The binder covered a broad face of MORN repeat-containing protein 2 from Archelosauria, a run of β-strands and connecting loops rich in aromatic and other nonpolar side chains. The starting design, a 78-residue minibinder, laid its second helix across this face and paired a short C-terminal strand with a strand near the target's N-terminus.

Target sequence: MEGAEVFKVSFTFLNKDKYEGECTKTPEGKLQRNGHGVHTSANGMTYIGTWKNDKVNGIGRLEHPSGAVYEGEFKDNMFHGAGTYTFPSGAKYIGPFNENKMEGEGDFIDENGVVWTGTFSGSAAVGLKQKLRM

Starting binder: QSYLLEFDDEDTEEEMEEKAEDLIEEIKEDNGGEISPITLILIIMILPIALFEKNFMKMLSGSSSNGSSNSALKYKIL

Co-folded model of the target and the binder:
């Protein structure tokens, strides 16, 4: 089985985004991000992690200049699986994500270290449901 | 009793923030000026994560393979 040749590249997109990392070529000769790489948005977001066929996929870290960070699993450009979202305040959610949204049993740790455990569900498209009981 | 926090694709960050603030005030009005700590935690988590996702999608759409062979300004093989 022929494996695609891996190239280590450094390039700048027209929108001034940058990628430094591994690529492969499609049969048509186009480079695709494949393997480990760092993608920096012109607006300051940085992704460090794995890529599959030009999609963020696998384990990675996504940082915003505000201090917000997602670190964990990605699937096809989405937060998926086990992850940790760190808020600019230093608070954290540790738990599962499905298609970018918190979904399942997890922990919220506030900036003072107080831990809140339970079932988390949050979606801008689905709406807020009260999942934890006092 | 359930409350809905929903963002449209066209919402600006300011509009998303306003929707979250309005929801918190609505919950307080319905509950004697109080909001449970767990409910507040969920709202303050949903908004920033939604904003973070929005910025991530912008990063991804700007670097898509649409015209990618001609869209790079320069590159070199390391």
């Amino acid at each position: 089985m022929e494996g695609a040749e891996v190239f280590k590249v450094s390039f700048t997109f027209l929108n001034k985004d940058k990628y430094e990392g591994e690529c492969t070529k499609t049969p048509e000769g186009k480079l695709q991000r494949n393997g480990h790489g760092v993608h920096t948005s012109a607006n300051g977001m940085t992704y460090i992690g794995t890529w599959k066929n030009d999609k963020v996929n696998g384990i990675g870290r996504l940082e915003h200049p505000s201090g917000a960070v997602y670190e964990g699993e990605f699937k096809d450009n989405m937060f998926h699986g086990a992850g940790t979202y760190t808020f600019p305040s230093g608070a954290k959610y540790i738990g599962p994500f499905n298609e970018n949204k918190m979904e399942g049993e997890g922990d919220f740790i506030d900036e003072n270290g107080v831990v809140w455990t339970g079932t988390f569900s949050g979606s801008a498209a689905v709406g807020l449901k009260q999942k934890l009981r006092m | 009793q359930s409350y809905l926090l929903e963002f449209d694709d066209e919402d600006t960050e300011e509009e998303m923030e306003e929707k979250a603030e309005d929801l918190i005030e609505e919950i307080k009005e319905d509950n004697g000026g109080e909001i449970s700590p767990i409910t507040l935690i969920l709202i303050i988590m949903i908004l920033p994560i939604a904003l973070f996702e929005k910025n991530f999608m912008k990063m991804l759409s700007g670097s898509s393979s649409n015209g990618s062979s001609n869209s790079a300004l320069k590159y070199k093989i390391l």

None of these binders was made or assayed; all structures and outcomes were computed. At each step, a script made swaps in the parent, the best design so far, and the variant was compared with that parent.

## Step 1: I41D+S71A

I41D+S71A scored far below the parent and was dropped. In the helix, binder Ile41 had rested against target Phe108 and Trp116, while loop residue Ser71 only grazed target Leu14. The variant could not be placed reliably. Putting a carboxylate against aromatic rings was the likelier problem, though neither swap was tried alone.

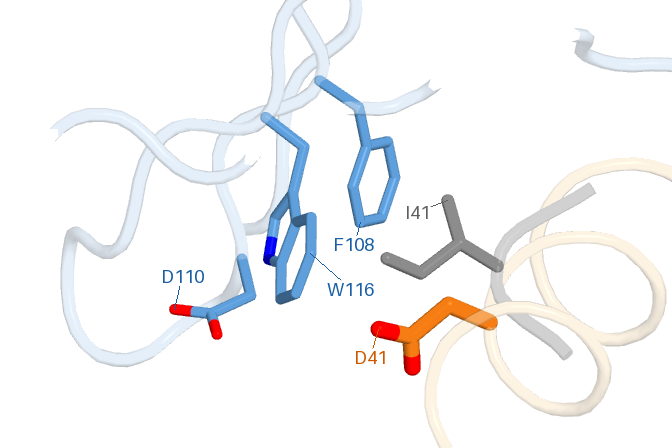
I41D near target Phe108, Asp110 and Trp116, with the old side chain gray, the new one orange and target residues blue. Each close-up shows one of several predicted models, with close polar atoms joined by dashes; the text counts only contacts that most of the models share.

## Step 2: S2D+F52Y

Predicted affinity was far lower with S2D+F52Y. Binder Ser2 had no stable contact, but Phe52 sat in a pocket formed by target Met45, Leu62, His64, Ala68, Val69, Tyr70, Phe79 and Tyr85. No dependable complex emerged. The pocket may have had neither room nor a suitable partner for tyrosine's hydroxyl.

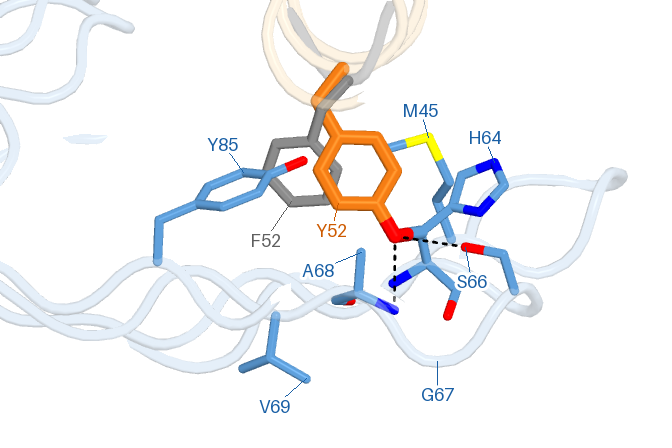
F52Y among target Met45, His64, Ala68, Val69 and Tyr85.

## Step 3: A50V+F52W

A50V+F52W was predicted to bind much worse. Binder Ala50 had made no lasting contact with the target, so suspicion fell on position 52, where an indole may have been too bulky for the pocket. The variant's placement was too uncertain to confirm a clash.

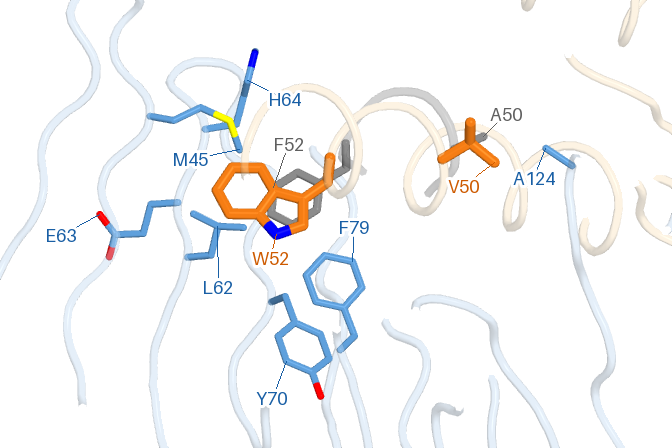
F52W and A50V, laid onto the earlier design's pose, with target Met45, Leu62, His64, Tyr70 and Phe79.

## Step 4: F52I+K76R

With F52I+K76R, the design fell far below the parent. Again there was no trustworthy binding mode. Binder Lys76 had bonded to target Ser10 through its backbone, which arginine could also do. More plausibly, the short, branched isoleucine failed to fill the space of the Phe52 ring, despite being hydrophobic.

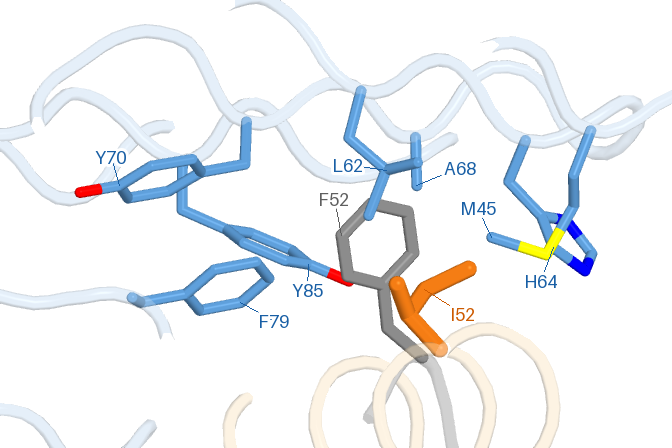
F52I among target Met45, Leu62, His64, Tyr70, Phe79 and Tyr85.

## Step 5: I49Q

I49Q alone was predicted to diminish binding sharply. Binder Ile49, one helical turn from Phe52, had nestled against target Tyr85 and Met102. With glutamine, the complex could no longer be modelled with confidence, suggesting that this nonpolar patch was a poor place to bury an amide.

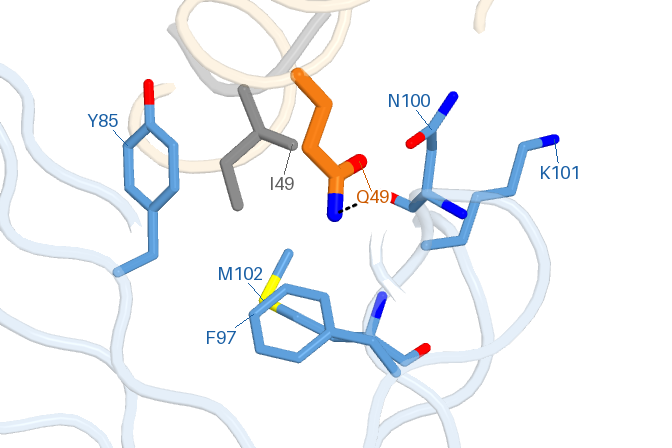
I49Q near target Tyr85, Phe97, Asn100 and Met102.

## Step 6: M45I+N55Y

M45I+N55Y scored below the parent. The binder's Met45 had reached among target Phe87, Tyr93, Met102, Phe108 and Phe120, and its Asn55 lay against target Met45 and His64. Isoleucine may have lacked methionine's reach, or tyrosine may have crowded its neighbors; with the variant's position unresolved, either remained possible.

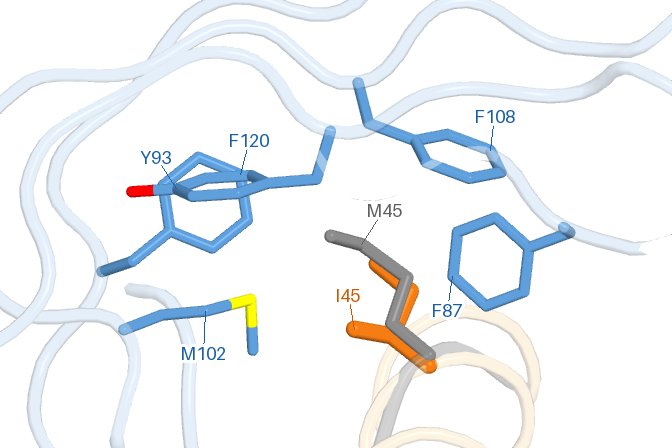
M45I among target Phe87, Tyr93, Met102, Phe108 and Phe120.

## Step 7: L42I

L42I was predicted to bind better and became the parent. Binder Leu42 had touched target Phe120 and Leu128; isoleucine kept Phe120 and met Leu132 in place of Leu128. The side chain stayed equally large and nonpolar, so its different branching probably suited this end of the face.

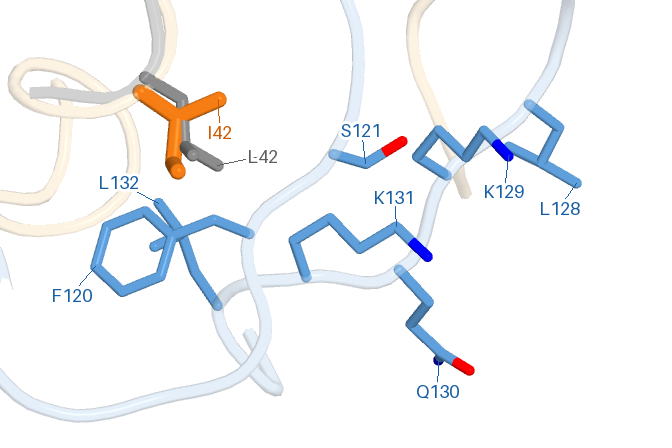
L42I near target Phe120, Leu128 and Leu132.

## Step 8: I38L+I46S

I38L+I46S left predicted binding about the same and was not kept. Binder position 38 traded target Trp116 and Leu132 for Phe120. Ile46 had leaned on the target loop at Gly122 and Ser123, whereas serine only brushed Met102 and Gly122. These helix positions appeared forgiving, unless the two effects cancelled.

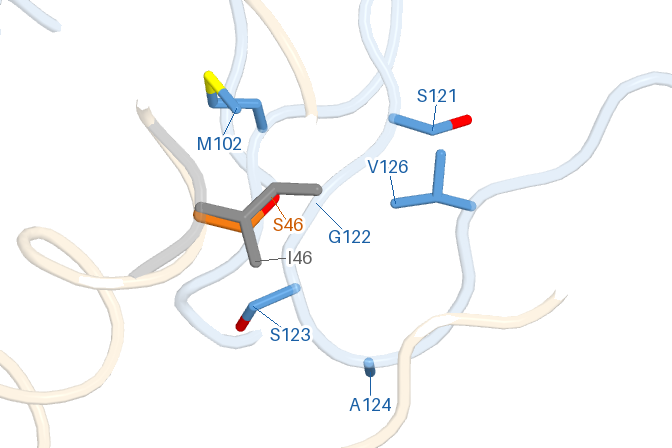
I46S near target Met102, Gly122 and Ser123.

## Step 9: Y3W+E53Y

Predicted affinity rose with Y3W+E53Y, and both swaps were carried forward. Binder Glu53 had formed a hydrogen bond with target Asn100 and a salt bridge with Lys101. Tyrosine gave these up, instead bonding to the backbone of target Asn77 and lying against Met78, Phe79 and Asn100. A ring that covered nonpolar surface while satisfying its hydroxyl may have been worth more than the salt bridge.

Binder Tyr3 had skimmed target Leu128, and Trp3 found no consistent partner, although its contribution was not isolated. Elsewhere, binder Leu60 gained target Trp51, and binder Met59 lost target Leu62.

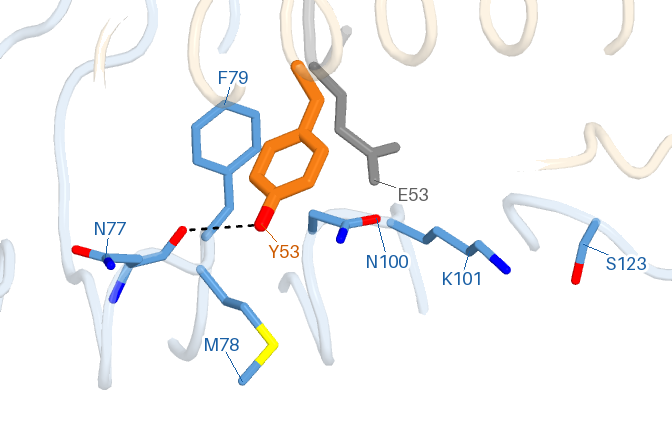
E53Y near target Asn77, Met78, Phe79, Asn100 and Lys101.

## Step 10: I44T+I49R

I44T+I49R scored far below the parent. Binder Ile44 had been only at the edge of target Phe87, while Ile49 was seated against Tyr85 and Met102. No credible complex was obtained. As with glutamine in step 5, a polar group at position 49, this time charged, was the probable cause.

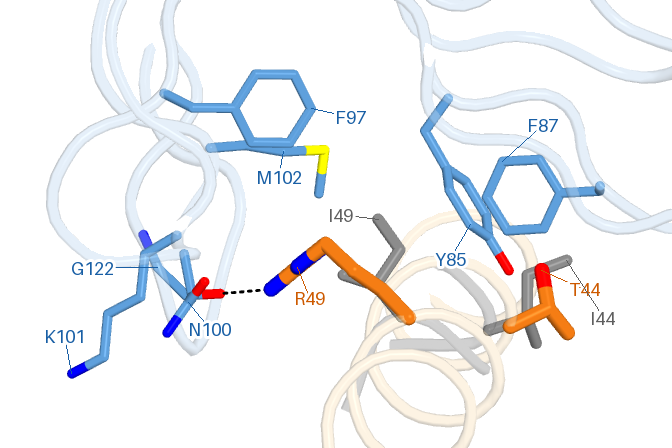
I49R and I44T with target Tyr85, Phe87, Phe97 and Met102.

## Step 11: F52Q

On its own, F52Q was predicted to bind far worse. Glutamine stayed in the pocket and formed hydrogen bonds to target Tyr85 and the Leu62 backbone, but lost the ring's contacts with His64, Val69, Tyr70 and Phe79. Binder Tyr53 also lost its bond to target Asn77. The new hydrogen bonds apparently could not replace a close-fitting phenyl ring, a reading consistent with steps 2 to 4.

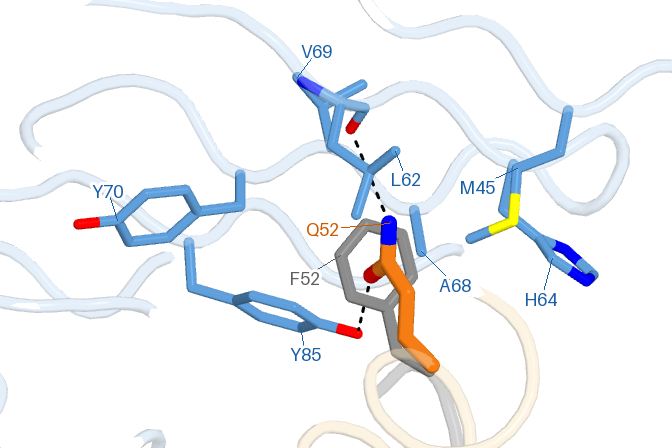
F52Q among target Met45, Leu62, His64, Ala68, Tyr70 and Tyr85.

## Step 12: P48N+N55R

P48N+N55R was predicted to boost binding, and this variant became the parent. Binder Asn48 touched target Phe87 just as proline had, while Arg55 reached target His64 as well as the Met45 that Asn55 had touched. Binder Trp3, Ile46 and Ile49 picked up target Ala124, Ser123 and Phe97, respectively. Replacing a helical proline restores a backbone NH and may have let the helix settle, but the credit could not be divided between the swaps.

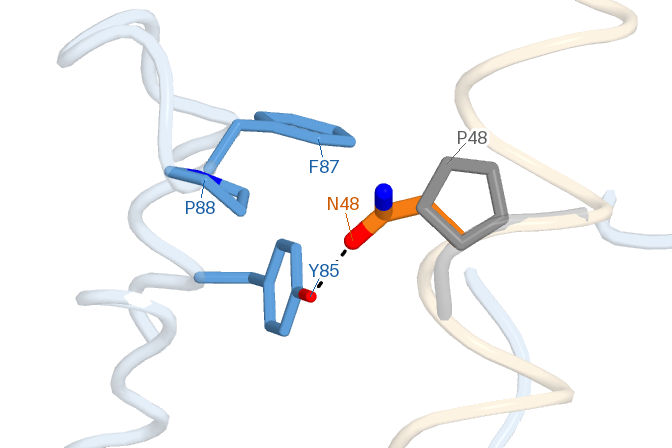
P48N beside target Tyr85, Phe87 and Pro88.

## Step 13: S2M+R55V

S2M+R55V scored level with the parent, which stayed in place. Binder Met2 reached target Val126, where serine had had no regular partner. Val55 kept target Met45 but lost His64. Unless the new methionine compensated, position 55 did not depend on arginine's length or charge.

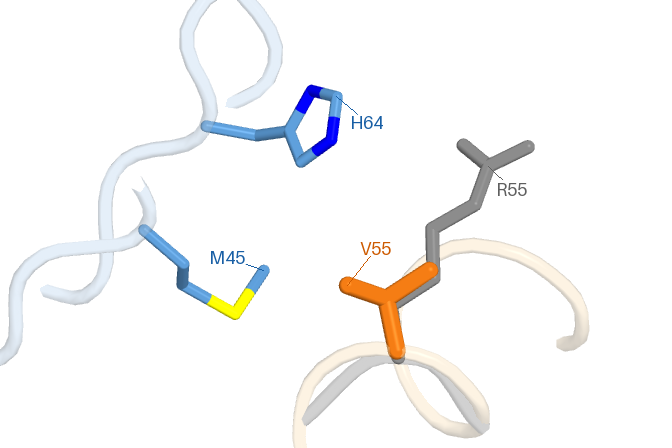
R55V beside target Met45 and His64.

## Step 14: L73E+K74E

Predicted affinity hardly moved with L73E+K74E, and the swaps were set aside. Binder Glu73, in the loop before the strand, still touched target Leu14 and added a backbone hydrogen bond with Thr12. Glu74 retained lysine's backbone bond to that threonine. Pairing through the main chain would explain why even a charge reversal was tolerated.

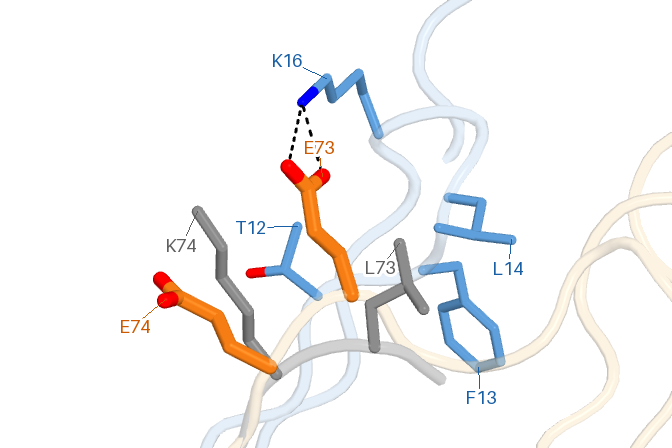
L73E and K74E alongside target Thr12, Phe13, Leu14 and Lys16.

## Step 15: K76E

K76E made no appreciable difference to predicted binding and was not adopted. Like lysine, binder Glu76 paired with target Ser10 backbone to backbone. The side chain's charge seemed unimportant here, which also pointed toward F52I as the source of the loss in step 4.

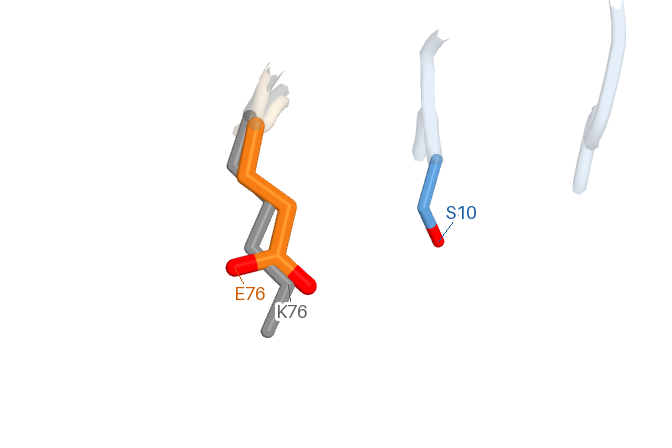
K76E beside target Ser10.

## Step 16: F56A+L60M

F56A+L60M was predicted to bind worse. Binder Phe56 had spanned target Met45, Val56, Leu62, Phe74, Asn77 and Phe79; alanine reached only Met45 and Leu62. Binder Met60 kept target Asn77 but exchanged Trp51 for Val56. Backbone hydrogen bonds from binder Leu5 to target Ser123 and from binder Ser63 to target Arg33 also disappeared. The space vacated by the ring probably mattered most, though the swaps were not separated.

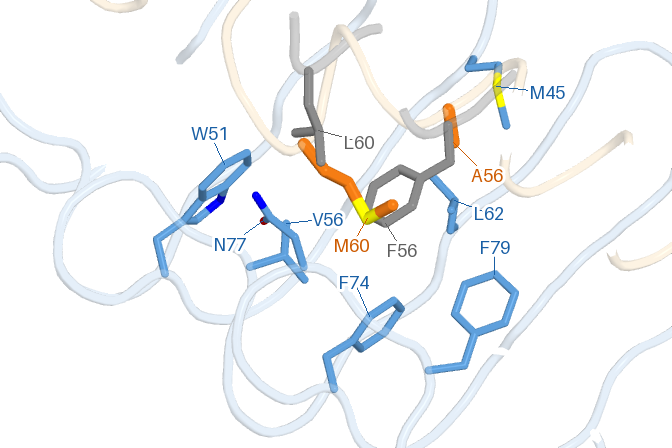
F56A and L60M with target Met45, Trp51, Val56, Leu62, Phe74, Asn77 and Phe79.

## Step 17: M45F+K76S

Predicted affinity was lower for M45F+K76S. Binder Ser76 preserved the backbone bond to target Ser10. Relative to methionine, binder Phe45 added target Tyr85, Ala91 and Lys92 but lost Phe120, and binder Ile49 came away from target Phe97. Since position 76 had tolerated glutamate, the ring was the likelier cause. Together with step 6, this suggested that a flexible, unbranched chain fitted the site best.

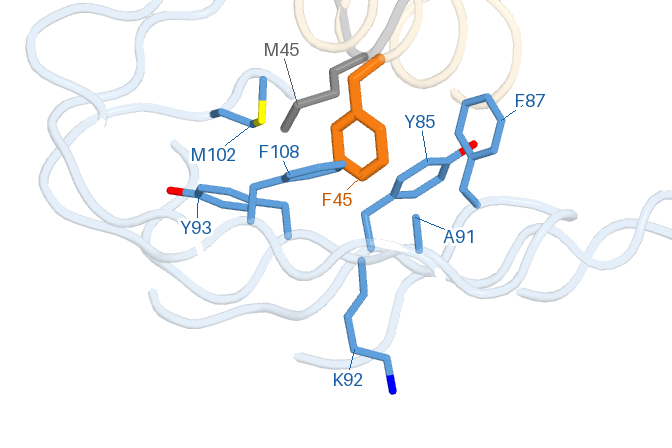
M45F among target Tyr85, Phe87, Ala91, Tyr93, Met102 and Phe108.

## Step 18: L60W+N70D

L60W+N70D scored below the parent. Binder Trp60 kept leucine's contacts with target Trp51 and Asn77 and added Val56. Loop residue Asn70 had lightly touched target Phe13 and Leu14, whereas Asp70 formed a salt bridge with target Lys30. Meanwhile, binder Trp3, Leu4 and Ser63 lost target Ala124, Ser123 and Phe13, respectively. The local contacts did not explain the decline; the more distant losses may have contributed.

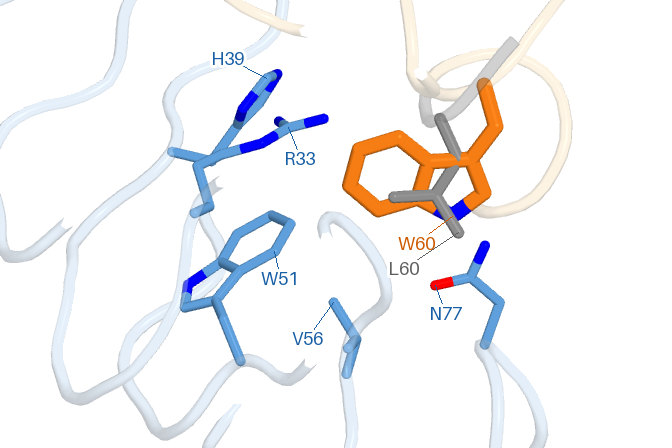
L60W near target Arg33, His39, Trp51, Val56 and Asn77.

## The resulting design

The best design was the parent from step 12, carrying Y3W+L42I+P48N+E53Y+N55R. It was predicted to bind far better than the starting design, and its interface was modelled with confidence.

Final binder: QSWLLEFDDEDTEEEMEEKAEDLIEEIKEDNGGEISPITLIIIIMILNIALFYKRFMKMLSGSSSNGSSNSALKYKIL

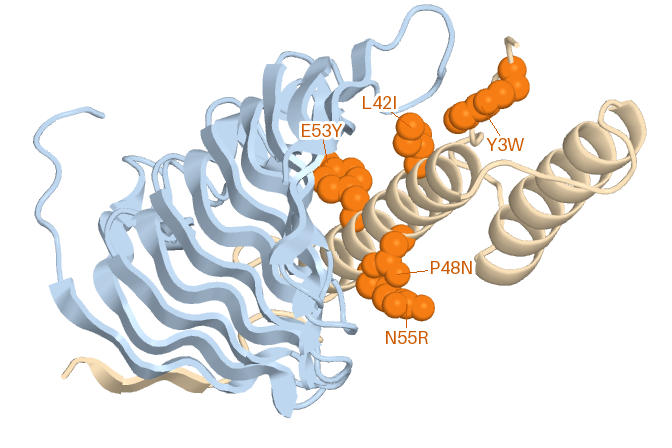
The whole final complex, with the target pale blue, the binder pale orange and side chains that differ from the start as orange spheres.

## What this target wants

The predictions favored a helix presenting closely fitted nonpolar side chains to the target's aromatic face. The clearest preferences were for phenylalanine at binder position 52, in the pocket around target Leu62, Tyr70 and Tyr85, and for a nonpolar residue such as isoleucine at 49, against target Tyr85 and Met102. Paired swaps gave less direct support to keeping binder Ile41, a flexible Met45, a large ring at 56 and Leu60.

Around that core, isoleucine was preferred to leucine at binder position 42. Tyr53, combining a ring with a hydrogen bond to the target backbone, and Asn48 in place of proline each belonged to a favored pair of swaps. The binder's C-terminal strand paired with target Lys8, Ser10 and Thr12 through its backbone, leaving latitude in side-chain charge at 74 and 76.

The changes to avoid, by these predictions, were polar or charged groups at 41 and 49, any of the tested replacements for Phe52, branched or aromatic side chains at 45, and truncation at 56. Extra hydrogen bonds or a new salt bridge did not ensure higher predicted affinity; the fit of the nonpolar core was the better guide.